# Recognition of a DUF2188 domain by a nanobody

A tyrosine, able to offer both an aromatic surface and a hydrogen bond, sits among the β-strands of the DUF2188 domain-containing protein from Hyphomicrobiales. The site around it mixes hydrophobic side chains with histidines and acidic residues. This protein is the target, and the binder is a nanobody of 123 residues.

Target sequence: MTDDPDLEFSPLGGLVTRDDRTVQVHIYRIVGSDHGWALEVVDVDDVSTAWDELFATEREAYEEFSRVLDENGIAVFLGDEELPH

Starting nanobody sequence: EVQLVESGGGVVQPGGSLRLSCAASGFTSSIRFMYWYRQAAGIERELIASIWFLGSTYYVDSVKGRFTISRDNSENTMYLQMNSLRAEDTGLYYCASLVIIYRGGDPTSGVYWGQGTLVTVSS

The predicted pose of the binder on its target:
Amino acid sequence: MTDDPDLEFSPLGGLVTRDDRTVQVHIYRIVGSDHGWALEVVDVDDVSTAWDELFATEREAYEEFSRVLDENGIAVFLGDEELPH
Amino acid sequence: EVQLVESGGGVVQPGGSLRLSCAASGFTSSIRFMYWYRQAAGIERELIASIWFLGSTYYVDSVKGRFTISRDNSENTMYLQMNSLRAEDTGLYYCASLVIIYRGGDPTSGVYWGQGTLVTVSS
């Protein structure tokens, strides 16, 4: 039986709602490799914000998402560009 | 229609080099990972290298330092440069791709395979 490529998605990811806006947080890695964990945030229009670094743990990936959310607000991830000035 | 087409296989002497290509077409979303697998006679197909769409790479120990995976996102094409080839590298080399399908915070993955290209290292 062949081993198809597979990803492991972290349960730390999922839907996040702030200020009546919702984004999808995806934290994932290649099963069976030491690539590390990728972090992406996807808006309702399927436009993603992706970090170009990989994280040693899924918790570190989530903490980076949380830091950016707390510092910049959820609008930084939205494709509708309702950004504060 | 989604297609992955491998090319560049052939017969080479030990110590030689080959460059494999995998051209992807028909995808409607970004391919997050691309992979090279190989299958020698009598053995299960094995992953040998992978590349993330943002460039991070992975290699199994048996090919580290000899093989280099790369991709050109503008042409949706992946390459495997194989140097210092050995008889045990002989096999059918497959390209695979993985996309992530988004469903309201419940992601899944779709995997597509090519038909394979044969590499023979004769000794």
């Amino acid at each position: 039986m062949t081993d198809d490529p597979d990803l492991e998605f972290s349960p730390l990811g999922g839907l996040v709602t702030r200020d009546d806006r919702t984004v999808q947080v995806h934290i994932y890695r290649i099963v069976g490799s030491d690539h590390g964990w990728a972090l992406e945030v996807v808006d309702v229009d399927d436009v993603s914000t992706a970090w170009d670094e990989l994280f040693a743990t899924e918790r570190e990936a989530y903490e980076e998402f949380s830091r950016v959310l707390d510092e910049n607000g959820i609008a930084v991830f939205l494709g509708d560009e309702e950004l504060p000035h | 229609e989604v297609q992955l087409v491998e090319s560049g296989g052939g017969v080479v002497q030990p110590g030689g080099s080959l460059r494999l290509s995998c051209a992807a077409s028909g995808f409607t979303s970004s391919i997050r990972f691309m992979y090279w697998y190989r299958q020698a006679a009598g053995i299960e197909r094995e992953l040998i290298a992978s590349i993330w769409f943002l460039g991070s790479t992975y290699y199994v120990d048996s090919v580290k330092g000899r093989f280099t995976i790369s991709r050109d996102n503008s042409e949706n094409t992946m390459y495997l440069q194989m140097n210092s080839l050995r008889a045990e590298d002989t096999g059918l080399y497959y390209c695979a791709s993985l996309v992530i399908i988004y469903r309201g915070g419940d992601p899944t993955s779709g995997v597509y395979w090519g038909q394979g290209t044969l590499v023979t290292v004769s000794s």

All structures and binding effects here are computed rather than measured, and may be mistaken. Numbering is sequential along each chain and follows no antibody convention. Each variant is compared with the parent sequence, the best design up to that point.

## Thr57 to Ala, Leu98 to Ile and Gly105 to Phe

Changing Thr57 to Ala, Leu98 to Ile and Gly105 to Phe seems to enhance predicted affinity. The starting nanobody cannot be placed reliably on the target, but this variant can. In CDR3, Ile98 rests against target Pro5 and Leu7, and Phe105 against target Leu15 and Gln24. Ala57 in CDR2 only grazes target His35. The new nonpolar contacts may anchor CDR3, though no single substitution can be credited. All three enter the parent sequence.

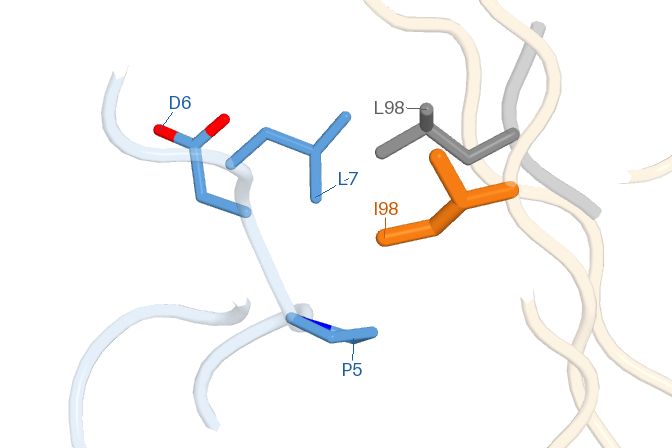
Leu98 to Ile beside target Pro5 and Leu7, with the old side chain gray, the new one orange and target residues blue. Each close-up shows one of several predicted models, with close polar atoms joined by dashes; some don't hold up in repeat predictions, and the text doesn't count them.

## Leu54 to Ile and Phe105 to Tyr

If you change Leu54 to Ile and Phe105 to Tyr in this binder, predicted binding goes down. In the parent, Leu54 of CDR2 meets target Ala50 and Asp52, while Phe105 meets target Leu15 and Gln24. The variant has no dependable orientation, so its contacts cannot explain the loss. The parent is kept.

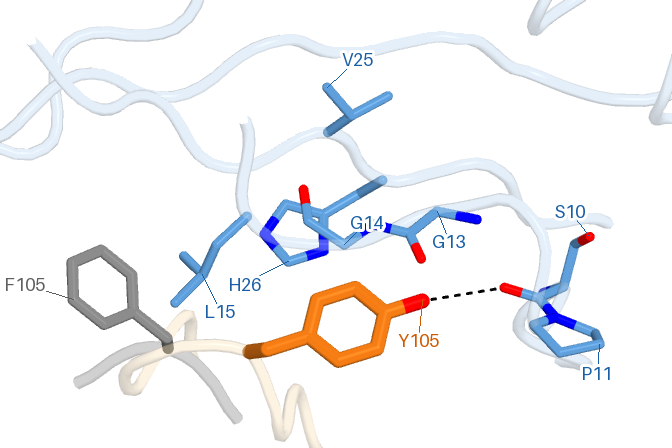
Phe105 to Tyr, shown with target Leu15, Val25 and His26.

## Tyr102 to His and Pro107 to Tyr

The variant with Tyr102 to His and Pro107 to Tyr probably binds better, as modelled. Within CDR3, His102 keeps the tyrosine's contacts with target His26 and Val42 and adds a hydrogen bond to that histidine. Tyr107 lies against target Phe9, whereas proline also reaches target His26. The backbone of binder Gly104 gains a hydrogen bond to target Asp46. Either the aromatic pairing or the new hydrogen bonds could account for the gain, and both substitutions are carried forward.

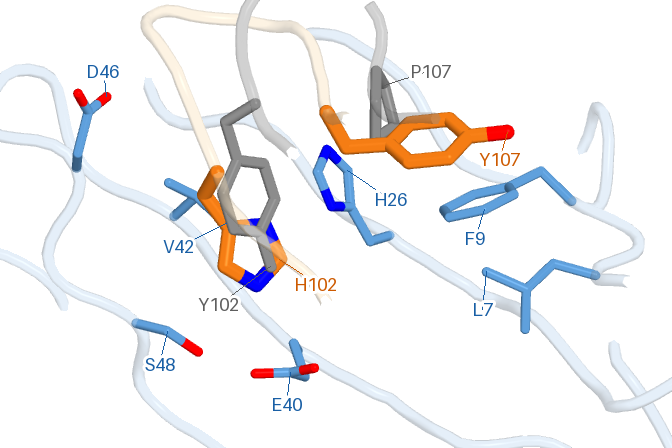
Tyr102 to His and Pro107 to Tyr near target Phe9, His26 and Val42.

## Trp52 to Val and Phe105 to Thr

Our model suggests that Trp52 to Val with Phe105 to Thr greatly hinders recognition of the target. Trp52 in CDR2 spans target Tyr28, Ala38, Glu40, Asp52 and Leu54 and hydrogen-bonds to the backbone of target Trp51. Valine reaches only Asp52. Phe105 by now covers target Leu15, Thr22, Val23, Gln24 and Val44, where threonine offers just a backbone hydrogen bond to Gln24. The nanobody shifts, plausibly because small side chains cannot replace either broad ring. The parent stands.

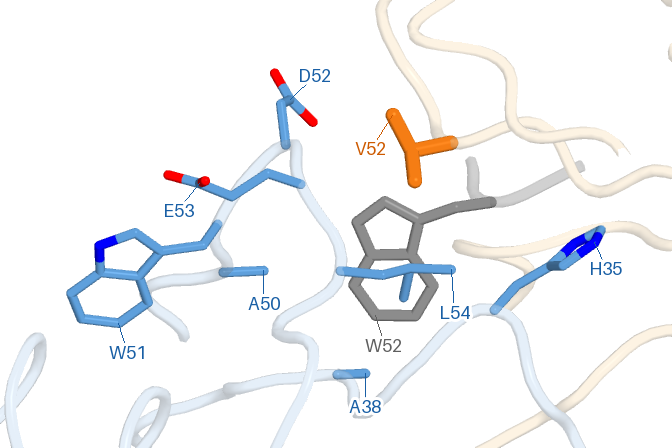
Trp52 to Val near target Ala38, Trp51 and Asp52.

## Trp52 to His, Phe105 to Leu and Tyr107 to Pro

Together, Trp52 to His, Phe105 to Leu and Tyr107 to Pro seem to diminish predicted affinity sharply. The parent's rings lie against target Tyr28, Leu15 and Phe9 respectively, and the variant finds no convincing placement. Lost contact surface is a likely cause, but the blame cannot be apportioned. None is adopted.

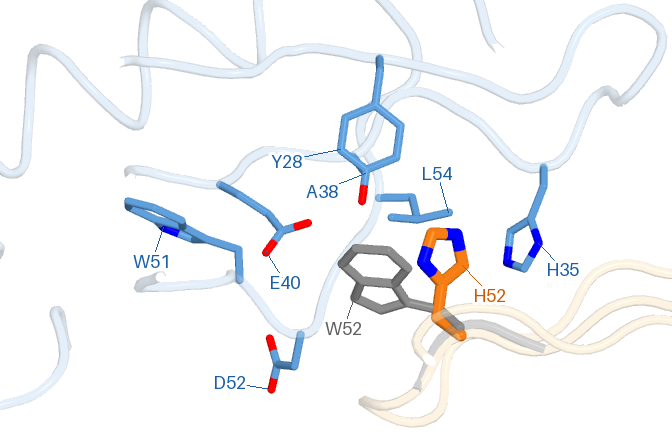
Trp52 to His, with the variant laid onto the parent's pose, near target Tyr28, Ala38 and Trp51.

## Leu54 to Gly

If you change binder Leu54 to Gly, predicted binding stays roughly put. Leucine touches target Ala50, Trp51 and Asp52, while glycine merely brushes Asp52. Either these contacts are worth little, or new ones, such as binder Phe33 against target Tyr28, compensate. The parent keeps its leucine.

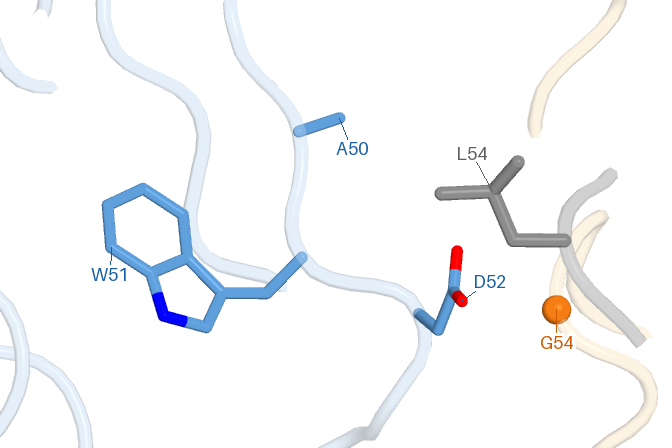
Leu54 to Gly beside target Ala50, Trp51 and Asp52.

## Phe33 to Trp

The Phe33 to Trp variant is expected to bind the target less well. At this CDR1 position, phenylalanine contacts target Ile30, His35 and Leu54. Tryptophan keeps Ile30 but trades the loop residues for target Tyr28 and Ala38 on the strands, and binder Tyr37 loses target Pro5. The larger ring may seat the nanobody less favorably, and Phe33 stays.

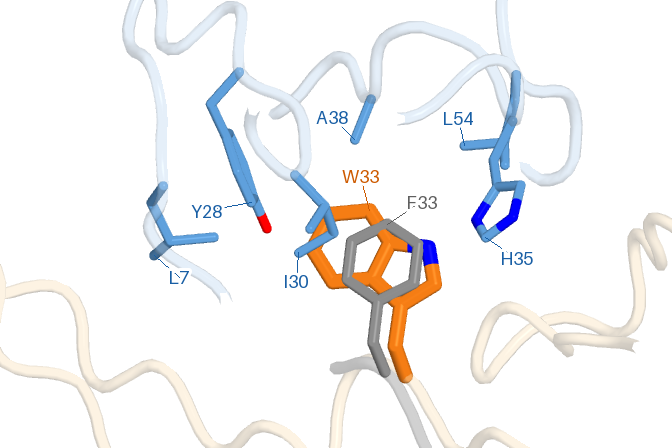
Phe33 to Trp among target Tyr28, Ile30, His35 and Ala38.

## Trp52 to His and Tyr58 to Asn

Our model suggests that Trp52 to His with Tyr58 to Asn hinders recognition. In place of tryptophan's broad contact, His52 only skims target Ala50, Trp51 and Asp52. Tyr58, also in CDR2, leans on target Asp34 and His35, whereas asparagine scarcely reaches that loop. Binder Ser56 also loses its hydrogen bonds to target His35. CDR2 appears to loosen as a whole, and neither substitution is kept.

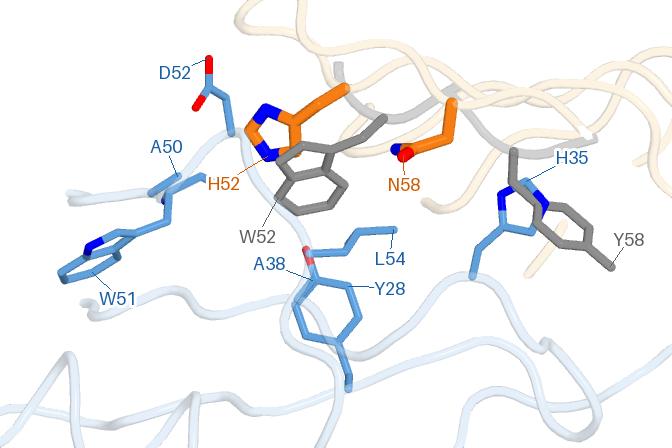
Trp52 to His and Tyr58 to Asn near target Tyr28, His35 and Trp51.

## Tyr58 to Gln and Tyr107 to Ile

Changing Tyr58 to Gln and Tyr107 to Ile seems to diminish computed affinity. Gln58 retains target Asp34 and His35 and adds a hydrogen bond to the latter's backbone, while Ile107 retains target Phe9 and adds His26. The cost may lie elsewhere, since binder Ser56 no longer bonds to target His35 and binder Trp52 leaves target Glu40. The parent is unchanged.

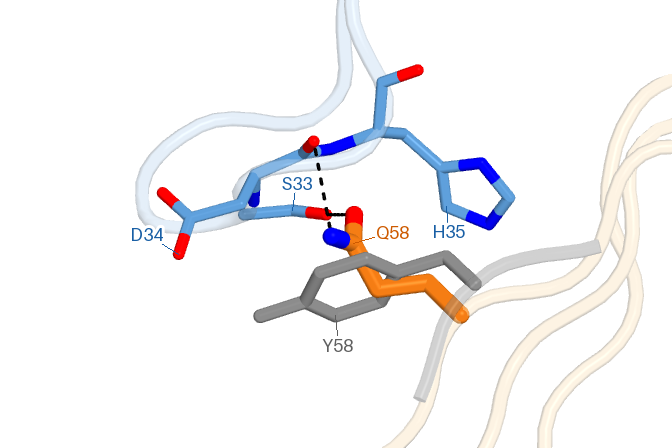
Tyr58 to Gln beside target Ser33, Asp34 and His35.

## Trp52 to His

If you change only Trp52 to His, predicted binding falls steeply. Histidine hydrogen-bonds to target Tyr28 and touches Ala38, but gives up target Glu40, Asp52 and Leu54 and the bond to the Trp51 backbone. A small polar ring apparently covers too little of this surface, even with a hydrogen bond of its own. Trp52 is retained.

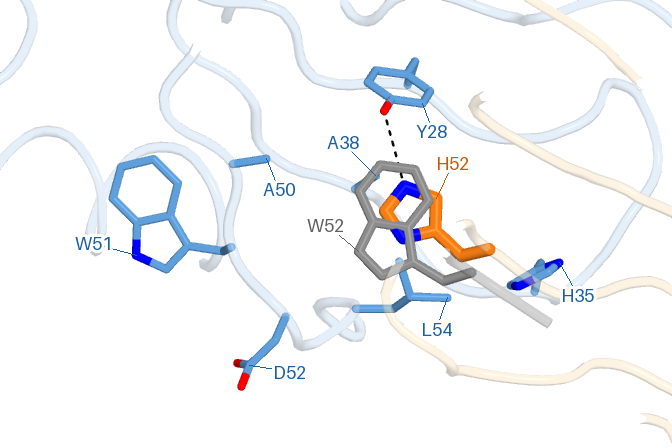
Trp52 to His near target Tyr28, Ala38 and Leu54.

## Ser50 to Asn, Ile98 to Met and Val111 to Tyr

The variant with Ser50 to Asn, Ile98 to Met and Val111 to Tyr is predicted to bind far worse. Asn50 in CDR2 preserves serine's hydrogen bond to target His35, and Tyr111 in CDR3 meets target Asp4 and Pro5 as valine does. Met98 keeps target Pro5 and Leu7 but loses Ile30, and the backbone bond from binder Ser56 to target His35 disappears. These modest changes do not fully explain so large a loss. The variant is set aside.

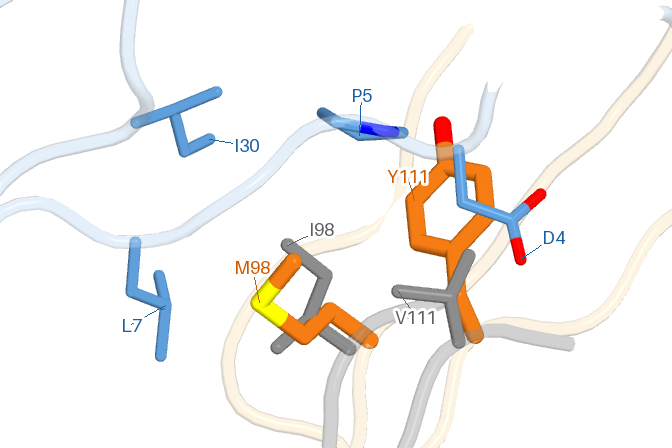
Ile98 to Met and Val111 to Tyr near target Asp4, Pro5, Leu7 and Ile30.

## Phe105 to Glu and Tyr107 to Arg

Our model suggests that Phe105 to Glu with Tyr107 to Arg severely hinders recognition. No reliable complex emerges. Charges replace the rings that cover target Leu15, Val23, Val44 and Phe9, and such nonpolar partners would presumably not repay the cost of stripping water from a charged group. Both rings remain in the parent.

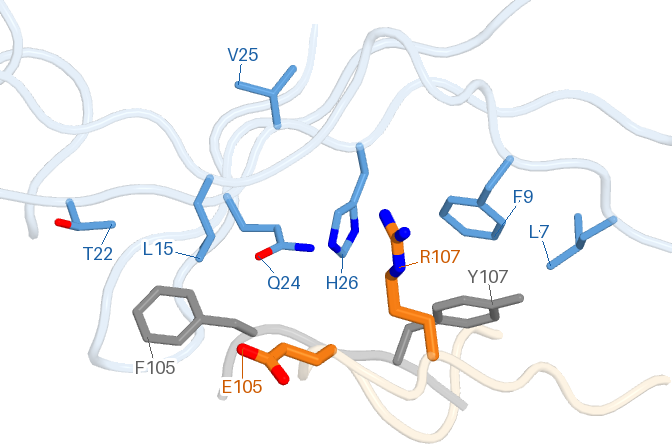
Phe105 to Glu and Tyr107 to Arg, with the variant laid onto the parent's pose, near target Phe9, Leu15 and Gln24.

## Ser56 to Thr

Ser56 to Thr seems to diminish predicted affinity greatly. This CDR2 serine hydrogen-bonds to target His35 through both backbone and side chain. Threonine makes neither bond and rests on target Leu54, which binder Phe33 no longer touches. The hydroxyl is still present, so the added methyl group probably disturbs the geometry of the loop and its neighbors. Ser56 stays.

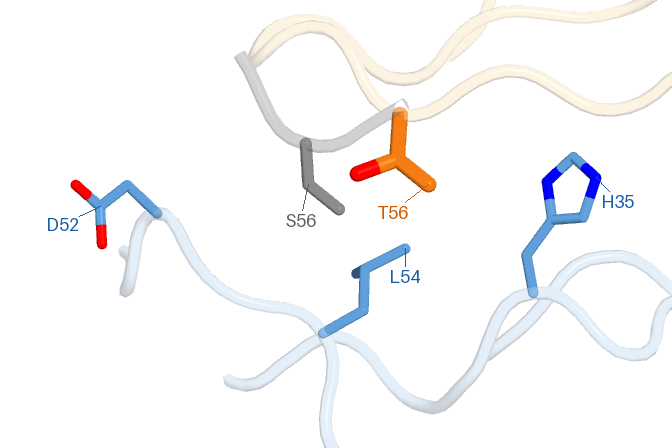
Ser56 to Thr near target His35, Asp52 and Leu54.

## Tyr35 to Trp, Ser50 to Phe and Phe105 to Ser

If you change Tyr35 to Trp, Ser50 to Phe and Phe105 to Ser, modelled binding goes down. Trp35 in CDR1 meets target Pro5 and Ile30 just as tyrosine does. Phe50 exchanges a hydrogen bond to target His35 for packing against it and target Ile30. Ser105 hardly reaches target Leu15 and Gln24, vacating the patch that phenylalanine fills. The lost bond and the vacated patch could each contribute. The parent is retained.

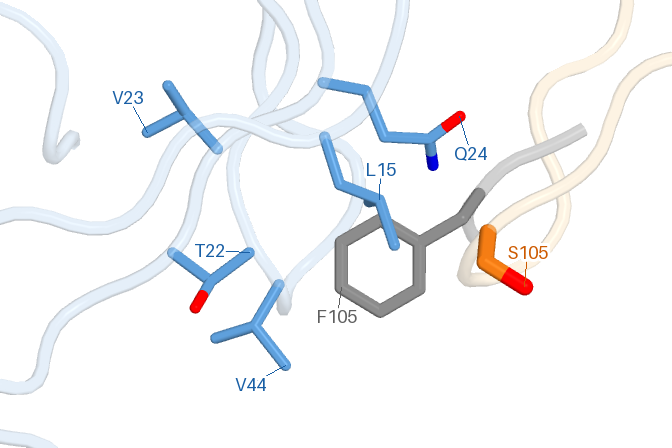
Phe105 to Ser near target Leu15, Val23, Gln24 and Val44.

## His102 to Tyr

The His102 to Tyr variant is predicted to bind the target better. Tyrosine forfeits the hydrogen bond to target His26 but still lies against His26 and Val42, and it extends to target Ser48 and Glu40, hydrogen-bonding to the latter. Its longer reach and hydroxyl plausibly suit that carboxylate. This variant becomes the parent sequence.

The substitution restores the original residue, so the new parent differs from the first variant only by Pro107 to Tyr. The earlier paired gain therefore appears to come from Tyr107.

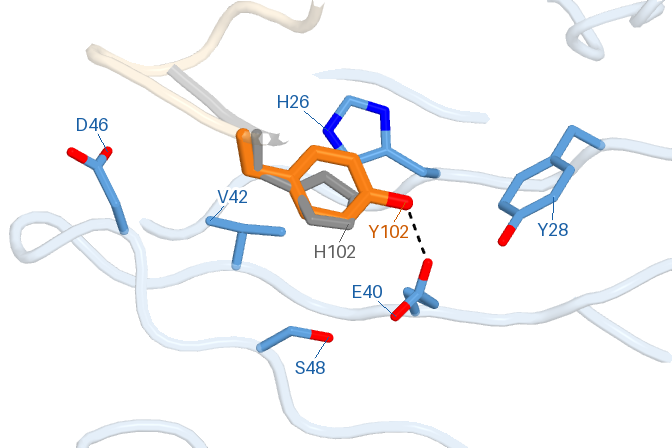
His102 to Tyr among target His26, Glu40, Val42 and Ser48.

## Trp52 to Phe

Our model suggests that Trp52 to Phe has little effect on recognition. Phenylalanine holds target Tyr28, Ala38 and Leu54 while losing Glu40, Asp52 and the bond to the Trp51 backbone. Gains elsewhere, including binder Ile100 against target Phe9, may offset this. Set beside histidine, the result implies that a hydrophobic ring matters more here than the indole's hydrogen bond. The parent keeps Trp52.

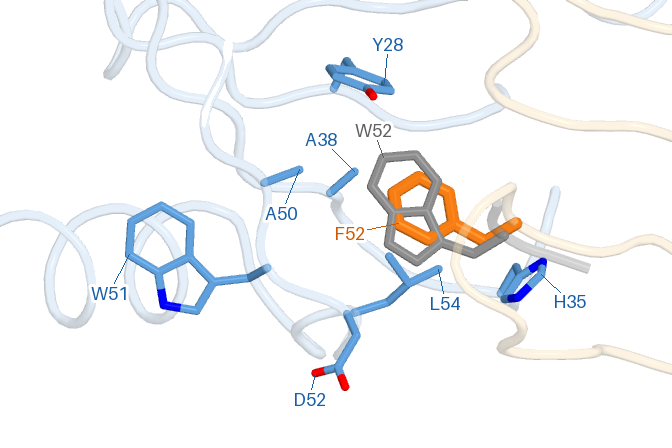
Trp52 to Phe near target Tyr28, Ala38, Trp51 and Leu54.

## The resulting nanobody

The best design carries Thr57 to Ala, Leu98 to Ile, Gly105 to Phe and Pro107 to Tyr. It is predicted to bind far better than the starting nanobody, through a confidently modelled interface.

Final sequence: EVQLVESGGGVVQPGGSLRLSCAASGFTSSIRFMYWYRQAAGIERELIASIWFLGSAYYVDSVKGRFTISRDNSENTMYLQMNSLRAEDTGLYYCASIVIIYRGFDYTSGVYWGQGTLVTVSS

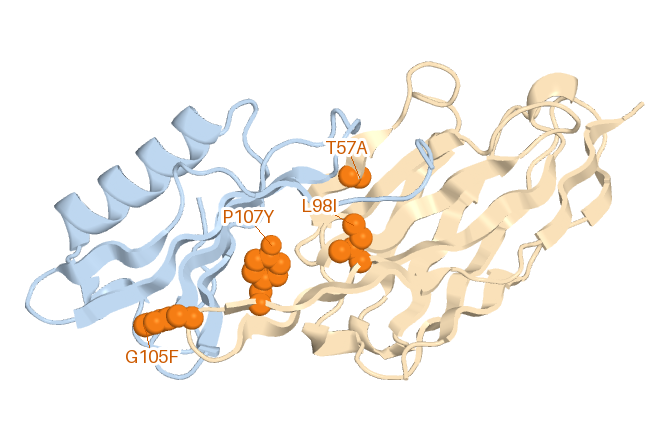
The whole final complex, with the target pale blue, the binder pale orange and side chains that differ from the start as orange spheres.

## What the target asks of a binder

The predictions favor aromatic side chains spread across the target's strands. In CDR3 these are Tyr107 against target Phe9, Tyr102 reaching target Glu40, and Phe105 over target Leu15, Val23 and Val44, although position 105 is never varied alone. Binder position 52 calls for a hydrophobic ring, Trp or Phe, against target Tyr28 and Ala38, and position 33 does better with Phe than Trp. Binder Ile98 supplies aliphatic contact with target Pro5, Leu7 and Ile30.

Among polar contacts, the favored design has the small Ser50 and Ser56 hydrogen-bonded to target His35, and Arg32 in a salt bridge with target Glu40. The side chain of binder Leu54 appears dispensable. The predictions argue against histidine at 52, threonine at 56 and, less certainly, small polar or charged residues at 105. They also disfavor variants that gain local contacts while breaking the bonds from binder Ser56 to target His35.